Designing a minibinder for the PWI domain of Schizosaccharomyces pombe C825.05c

This site on the PWI domain of C825.05c posed a mixed chemical problem: exposed phenylalanines and valines lay among acidic side chains. A binder had to cover the greasy surface without stripping water from carboxylates and leaving them unpaired.

Target sequence: STKFPASYDTKVDMKKVNIEVLKPWIATRLNELIGFEDEVVINFVYGMLEEAVEASKTSDSQNESTLDPRKVQLNLTGFLESNATAFTEELWSLIISASQNQYGIPEKFILE

Starting 78-residue binder: NLSKAERIEMQYKRWKKMMEKAPIKRVERMVGFFEAFVEISENLKNKDEDFLKLYKELLEMFKKEFKKMKKELGIPDN

Predicted structure:
């Protein structure tokens, strides 16, 4: 079966994540990987994040993630092929980092 | 520079061009991709109806191509 990074087992409370600060990074990174701006793929990633945050707000379970990085990676593989792994790992790392502080902002974005 | 309508038309043309070069397995995965995206987009609180229409048109485009490719290869529809 498909091997996924150990970080994909980390559970994240998506309502702690400020996805609005992630959106510019997502757009830039996808443009780098694709070689041009593809609004469809960008909006797909935004939509998955928005849905996960909204679902997190209605969840009664404190231990359940509403975003599954395995699903994100698999959904993107059809378009990004091998780049889906790198993108998803990077995004998930940012999401984990963002979830670990009171501002919902990845630590990398706070640093110069 | 580009109006929303022009961006939508540009996106449709790009995805069509990609589809025309794609092997059947990639076309199948694109059907799954757009099925997921249409579902997500319909459930968003502040959905963009113009882009949702684009996503539905792309889904139908890929479904039609997948069906055509299966027929050409002798693969049953189930």
């Amino acid at each position: 079966s498909t091997k996924f990074p150990a970080s994909y087992d980390t559970k994240v409370d998506m309502k702690k994540v400020n996805i609005e600060v992630l959106k510019p990074w997502i757009a830039t990174r996808l443009n780098e990987l694709i070689g041009f701006e593809d609004e469809v793929v960008i909006n797909f990633v935004y939509g998955m994040l928005e849905e996960a945050v909204e679902a997190s707000k209605t969840s009664d379970s404190q231990n359940e993630s509403t975003l599954d990085p395995r699903k994100v990676q698999l959904n993107l593989t059809g378009f990004l092929e091998s780049n889906a792994t790198a993108f998803t790992e990077e995004l998930w790392s940012l999401i984990i980092s963002a979830s670990q502080n009171q501002y919902g902002i990845p630590e990398k974005f706070i640093l110069e | 520079n580009l109006s929303k309508a022009e961006r939508i038309e540009m996106q449709y043309k790009r995805w069509k061009k990609m589809m025309e070069k794609a092997p059947i397995k990639r076309v199948e995965r694109m059907v799954g991709f757009f099925e997921a995206f249409v579902e997500i987009s319909e459930n968003l609180k502040n959905k963009d109806e113009d882009f949702l229409k684009l996503y539905k048109e792309l889904l139908e485009m890929f479904k039609k191509e997948f069906k055509k490719m299966k027929k050409e290869l002798g693969i049953p529809d189930n």

Nothing was measured in a lab, so structures and outcomes alike were computed predictions. Each mutant was made from the best design so far, the incumbent. Mutated residues always belong to the binder, and their contact partners to the target.

1. The mutations p.Ile40Lys and p.Tyr55Leu replaced a helix 2 isoleucine lying against target Phe44, Gly47, Met48 and Glu51, and a helix 3 tyrosine that touched Val40 and hydrogen-bonded to target Asn43. Predicted affinity declined from the starting design. The pose shifted, Lys40 made only a salt bridge to Glu51, and Leu55 kept only Val40. The charge pair probably could not repay the lost packing and hydrogen bond.

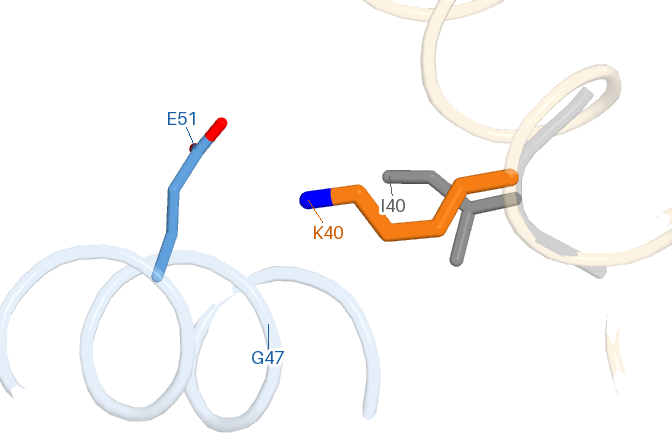
Mutation p.Ile40Lys near target Gly47 and Glu51, with the old binder laid onto the new pose (old side chain gray, new orange, target blue). Throughout, dashed lines are the polar contacts of just the one model drawn; the discussion ignores those that don't recur across predictions.

2. This mutant combined p.Arg7Asn, p.Met30Tyr and p.Phe37Asn. Arg7 in helix 1 had paired with target Glu39; in helix 2, Met30 had covered Gly78 and Phe79, and Phe37 had covered Val40, Asn43 and Phe44. It lost heavily to the incumbent on predicted affinity. No reliable pose emerged, leaving no contacts to explain why.

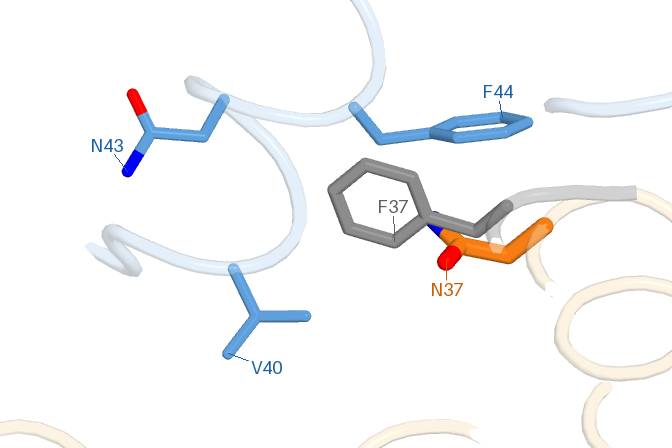
Mutation p.Phe37Asn with target Val40, Asn43 and Phe44.

3. With p.Arg14Trp and p.Phe33Leu, the residues resting on target Phe36 and Phe44, respectively, were exchanged. This form was predicted to grip less tightly. Trp14 reached Ile34, Phe36 and Phe79, and Leu33 met Val40, Phe44 and Phe79. However, the binder shifted and its Arg26 lost a salt bridge to Glu81, which may have outweighed the added packing.

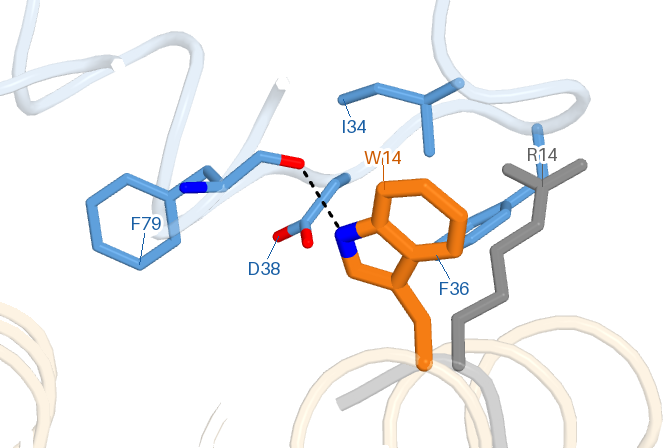
Mutation p.Arg14Trp with target Ile34, Phe36, Asp38 and Phe79, the old binder overlaid on the new pose.

4. Next came p.Trp15Tyr and p.Asn43Arg. Trp15 in helix 1 had sat on target Val40, Val41 and Phe79, while binder Asn43 only grazed Glu51. Predicted affinity improved, making this the incumbent. Tyr15 kept Val40 and Phe79 and hydrogen-bonded to Asp38, and Arg43 paired with Glu51. Both plausibly suited the acidic rim, though their contributions were not separated.

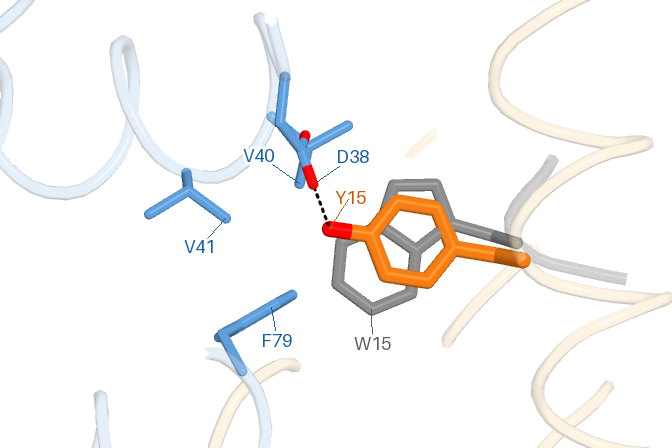
Mutation p.Trp15Tyr with target Asp38, Val40, Val41 and Phe79.

5. The pair p.Met30Asp and p.Leu44Gln altered the methionine over target Gly78 and Phe79 and a loop leucine against Gly47 and Glu51. The mutant lost by a wide margin on computed affinity. Gln44 hydrogen-bonded to Glu50, but Asp30 found no stable partner. A short carboxylate was probably a poor cover for a nonpolar patch on an acidic surface.

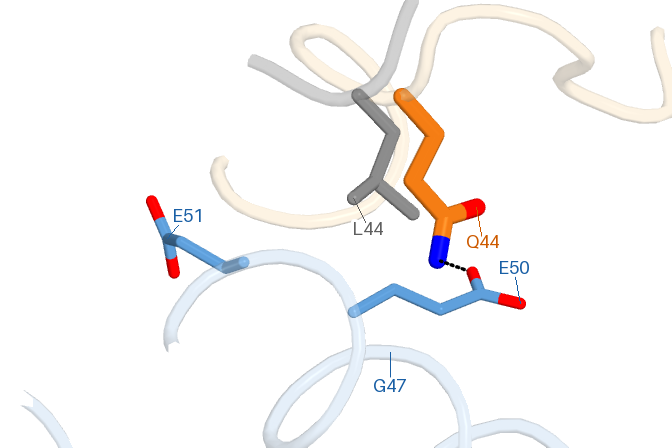
Mutation p.Leu44Gln with target Gly47, Glu50 and Glu51.

6. Here p.Tyr15Trp, p.Lys45Ala and p.Phe51Trp changed the tyrosine bonded to target Asp38, a loop lysine paired with Glu54, and a helix 3 phenylalanine brushing Glu39 and Asn43. The modelled grip weakened. Trp51 settled against Glu39 and Trp15 kept Val40 and Phe79, but the polar links to Asp38 and Glu54 disappeared, which likely explained the cost.

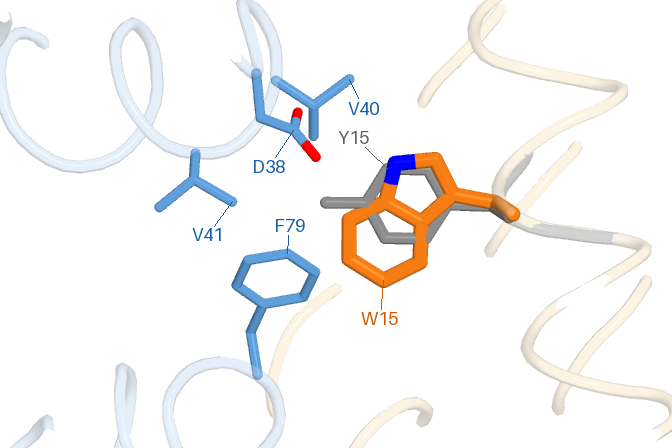
Mutation p.Tyr15Trp with target Asp38, Val40, Val41 and Phe79.

7. The mutations p.Arg14Gln, p.Arg43Asn and p.Phe51Trp replaced the arginines paired with target Asp38 and Glu51, plus the ring skimming Glu39. Predicted affinity stayed near the incumbent's, so none was kept. Both salt bridges went, while Gln14 retained Phe36 and Trp51 leaned on Glu39, perhaps in compensation.

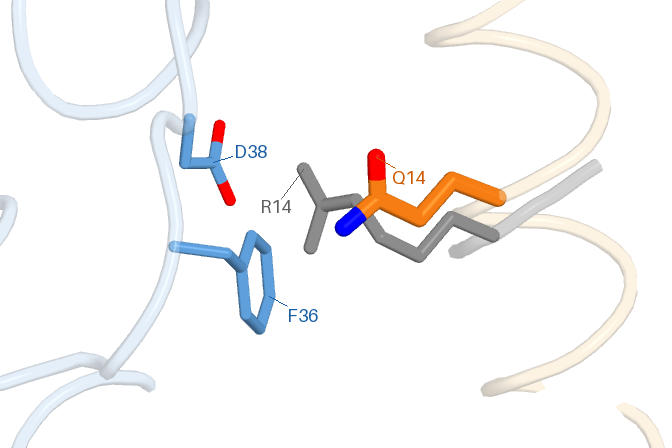
Mutation p.Arg14Gln with target Phe36 and Asp38.

8. In helix 1, p.Gln11Arg and p.Arg14Asn changed a glutamine on target Val40 and the arginine on Phe36 and Asp38. The mutant tied on predicted affinity and was set aside. Asn14 made no lasting contact, but Arg11 took over the Asp38 salt bridge, suggesting that either helical turn could supply the charge.

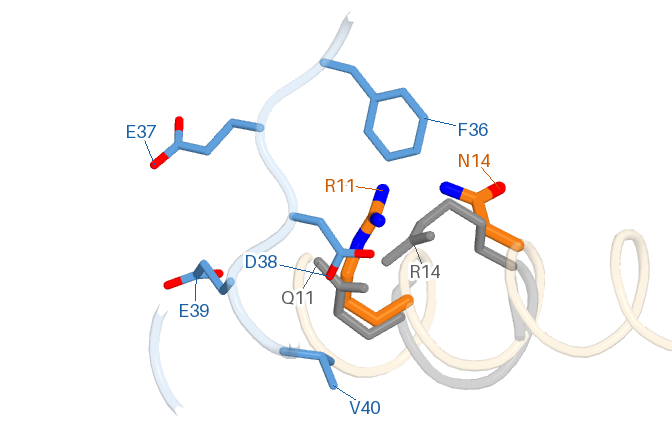
Mutations p.Gln11Arg and p.Arg14Asn with target Phe36 through Val40.

9. The mutations p.Arg7Tyr and p.Lys45His replaced the basic partners of target Glu39 and Glu54. This form was predicted to grip far less tightly. Tyr7 touched Glu39 and bonded to its backbone, while His45 had no steady partner. Losing salt bridges at both ends of the site, along with some packing between them, probably added up.

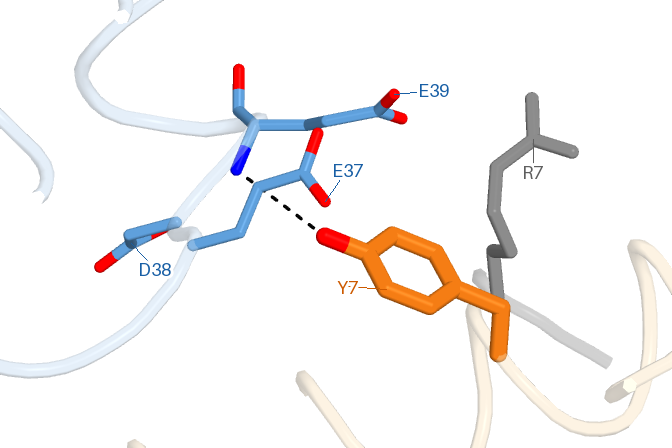
Mutation p.Arg7Tyr with target Glu37, Asp38 and Glu39.

10. Together, p.Arg7Asn, p.Arg43Tyr and p.Phe51Arg changed the arginines paired with target Glu39 and Glu51 and the phenylalanine near Glu39. Computed affinity was essentially unchanged, and the incumbent stayed. Tyr43 lay against Glu51, and Asn7 hardly reached Glu39. Arg51 now paired with Glu39, apparently standing in from another helix.

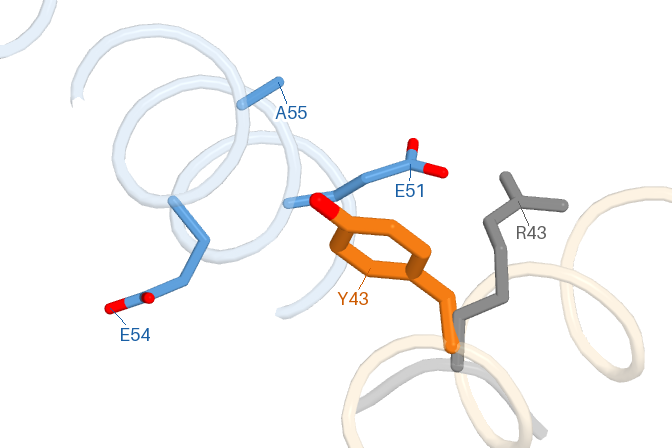
Mutation p.Arg43Tyr with target Glu51, Glu54 and Ala55.

11. This time p.Arg14Gln and p.Arg43Asn came alone, again replacing the partners of target Asp38 and Glu51. The mutant lost on predicted affinity. Gln14 kept Phe36 and binder Asn43 grazed Glu51, with both bridges gone. Mutant 7 differed only by Trp51 and had tied, implying that tryptophan there offset the loss.

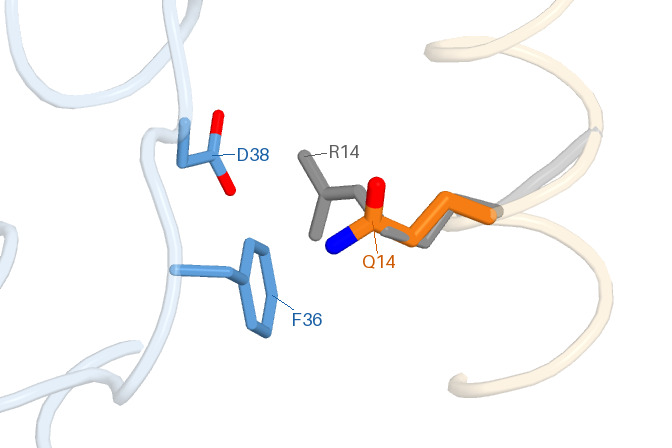
Mutation p.Arg14Gln beside target Phe36 and Asp38.

12. The pair p.Leu44Lys and p.Leu73Asn replaced the loop leucine on target Gly47 and Glu51 and a helix 3 leucine without steady target contact. The modelled grip was about as tight, and neither was retained. Lys44 paired with Glu50 while Asn73 stayed unengaged, seemingly an even trade of packing for charge.

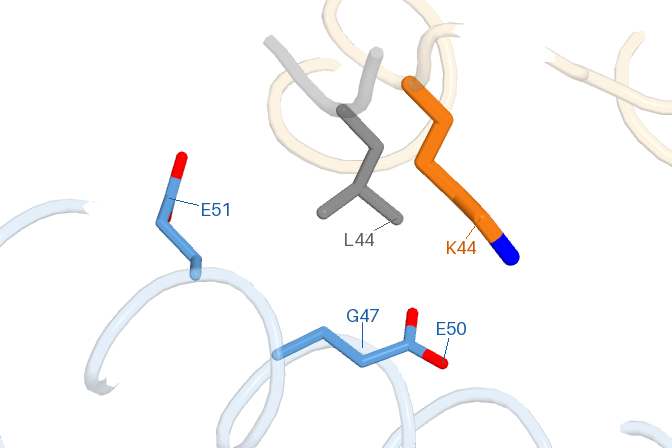
Mutation p.Leu44Lys with target Gly47, Glu50 and Glu51.

13. In helix 2, p.Arg26Lys and p.Phe37Val changed an arginine bonded to target Glu81 and the Gly78 backbone, and the ring over Val40, Asn43 and Phe44. Predicted affinity improved greatly, giving a new incumbent. Lys26 kept those bonds and added the Phe79 backbone. Val37 touched only Phe44, as binder Ala36 and Ile40 now also did. The compact ammonium group may have fitted the backbone carbonyls while valine let the helix settle, but neither mutation was tested alone.

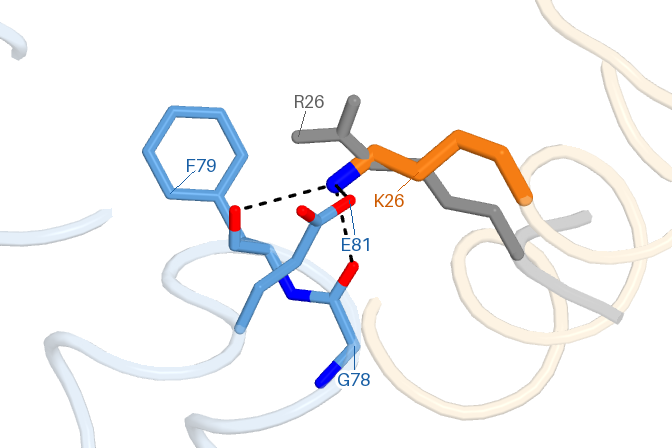
Mutation p.Arg26Lys with target Gly78, Phe79 and Glu81.

14. This mutant carried p.Arg14Leu, p.Tyr15Leu and p.Phe33Asn. Arg14 had touched target Phe36, Tyr15 had bonded to Asp38, and the two rings together had covered Val40, Phe44 and Phe79. It lost badly on predicted affinity. The binder could not be placed with confidence, so lost aromatic cover was only a plausible explanation.

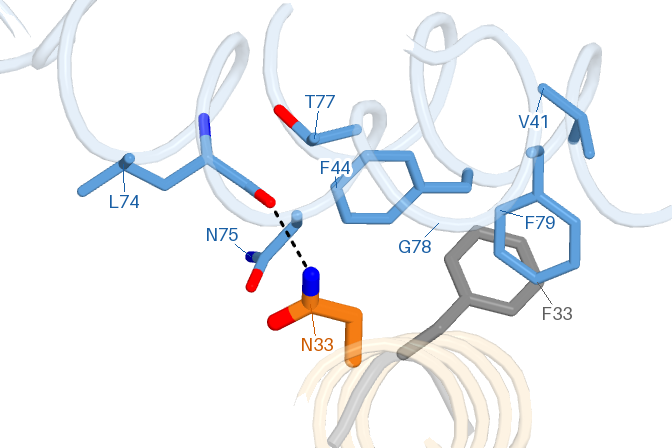
Mutation p.Phe33Asn with target residues including Val41, Phe44 and Phe79.

15. The reversions p.Tyr15Trp and p.Lys26Arg changed the hydrogen-bond donors to target Asp38 and to the Gly78 and Phe79 backbone. The predicted grip was much weaker. Trp15 kept its packing without the Asp38 bond, and Arg26 held Phe79 and Glu81 but not Gly78. The bulkier pair probably fitted these polar groups less precisely.

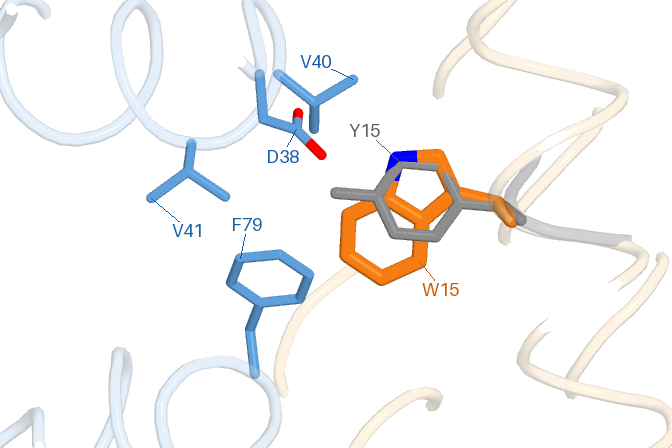
Mutation p.Tyr15Trp beside target Asp38, Val40, Val41 and Phe79.

16. The mutations p.Arg29Gly, p.Asn46Asp and p.Phe51Trp changed a helix 2 arginine on target Gly78, an unengaged loop asparagine, and the ring brushing Glu39 and Asn43. Predicted affinity improved, and all three entered the incumbent. Trp51 rested on Glu39, Gly29 scarcely met Gly78, and Asp46 sat near the like-charged Glu50. Mutants 7 and 11 pointed to tryptophan as a contributor, although it was not isolated here.

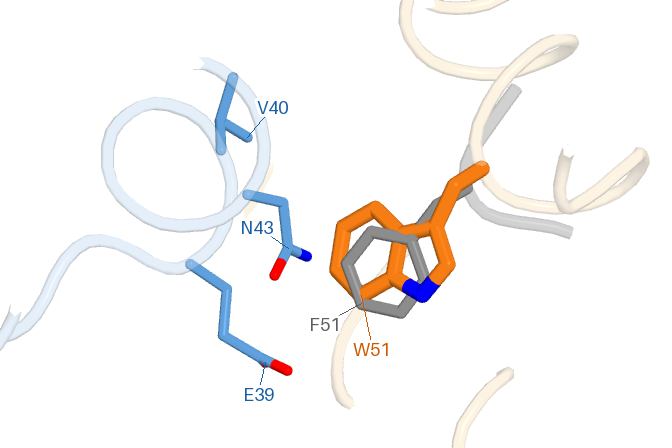
Mutation p.Phe51Trp with target Glu39, Val40 and Asn43.

17. Of the residues changed by p.Met19Ser, p.Ile40Val and p.Ser41Ala, only Ile40 had steadily touched the target, at Phe44, Gly47 and Met48. The mutant tied on computed affinity and was not adopted. Binder Val40 kept the same partners, so a smaller branched side chain apparently sufficed.

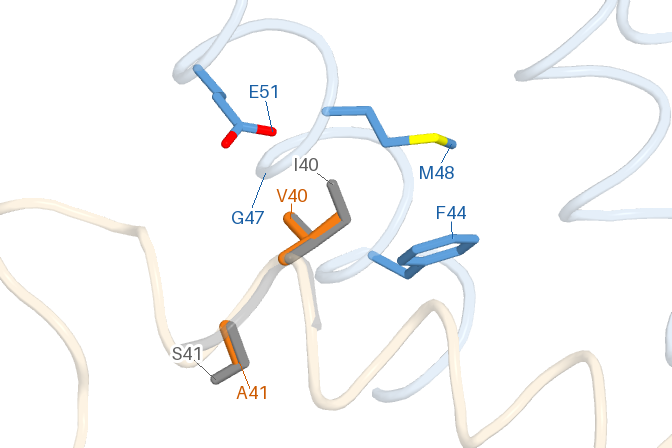
Mutations p.Ile40Val and p.Ser41Ala with target Phe44, Gly47, Met48 and Glu51.

18. Here p.Gln11Leu, p.Tyr12Leu and p.Lys26Arg replaced the glutamine on target Val40, an unengaged tyrosine, and the lysine holding Gly78, Phe79 and Glu81. This form was expected to grip less tightly. Leu11 moved to Phe36 and Asp38, Leu12 stayed unengaged, and Arg26 kept lysine's partners. Some contacts elsewhere vanished, but no clear cause emerged.

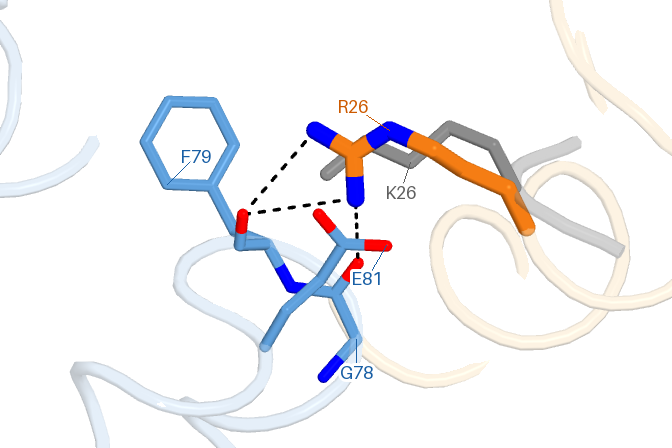
Mutation p.Lys26Arg with target Gly78, Phe79 and Glu81.

19. The pair p.Arg7Asn and p.Arg43Asn replaced the arginines bridging to target Glu39 and Glu51. Predicted affinity showed no real departure from the incumbent, which stayed. Each asparagine hydrogen-bonded to the corresponding glutamate, suggesting that neutral donors were enough in this background.

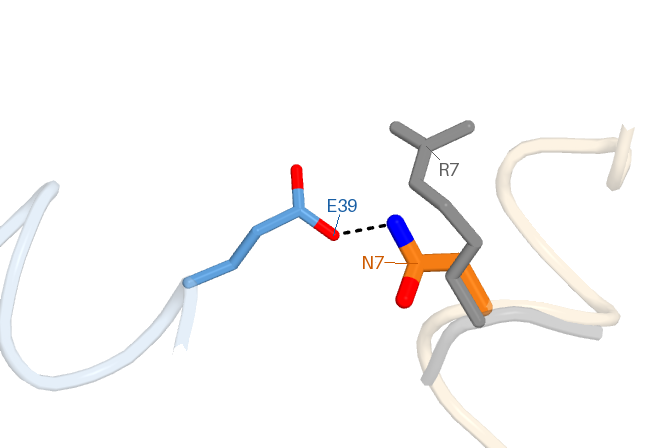
Mutation p.Arg7Asn with target Glu39.

The best design overall was mutant 16, with a confidently modelled interface and far better predicted binding than the start. It carried p.Trp15Tyr, p.Arg26Lys, p.Arg29Gly, p.Phe37Val, p.Asn43Arg, p.Asn46Asp and p.Phe51Trp.

Final sequence: NLSKAERIEMQYKRYKKMMEKAPIKKVEGMVGFFEAVVEISERLKDKDEDWLKLYKELLEMFKKEFKKMKKELGIPDN

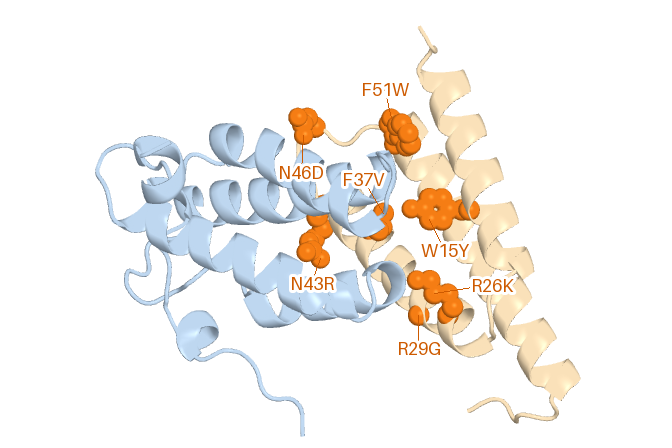
The final complex, with the target pale blue, the binder pale orange and side chains that differ from the start as orange spheres.

The predictions favored a nonpolar binder face over target Val40, Phe44 and Phe79: Met30, Phe33, a compact Val37, and isoleucine or valine at position 40. Around it, they favored binder Tyr15 bonding to target Asp38, Lys26 meeting Glu81 and the neighboring backbone, and Trp51 against Glu39. Most of these preferences came from grouped mutations.

At the acidic rim, the predictions favored basic or hydrogen-bonding side chains at binder positions 7, 14, 43 and 45, and a charge could sometimes move to a nearby position. They disfavored designs with tryptophan at 15, arginine in place of Lys26, charged or small polar residues in the nonpolar face, or several salt bridges removed without compensation.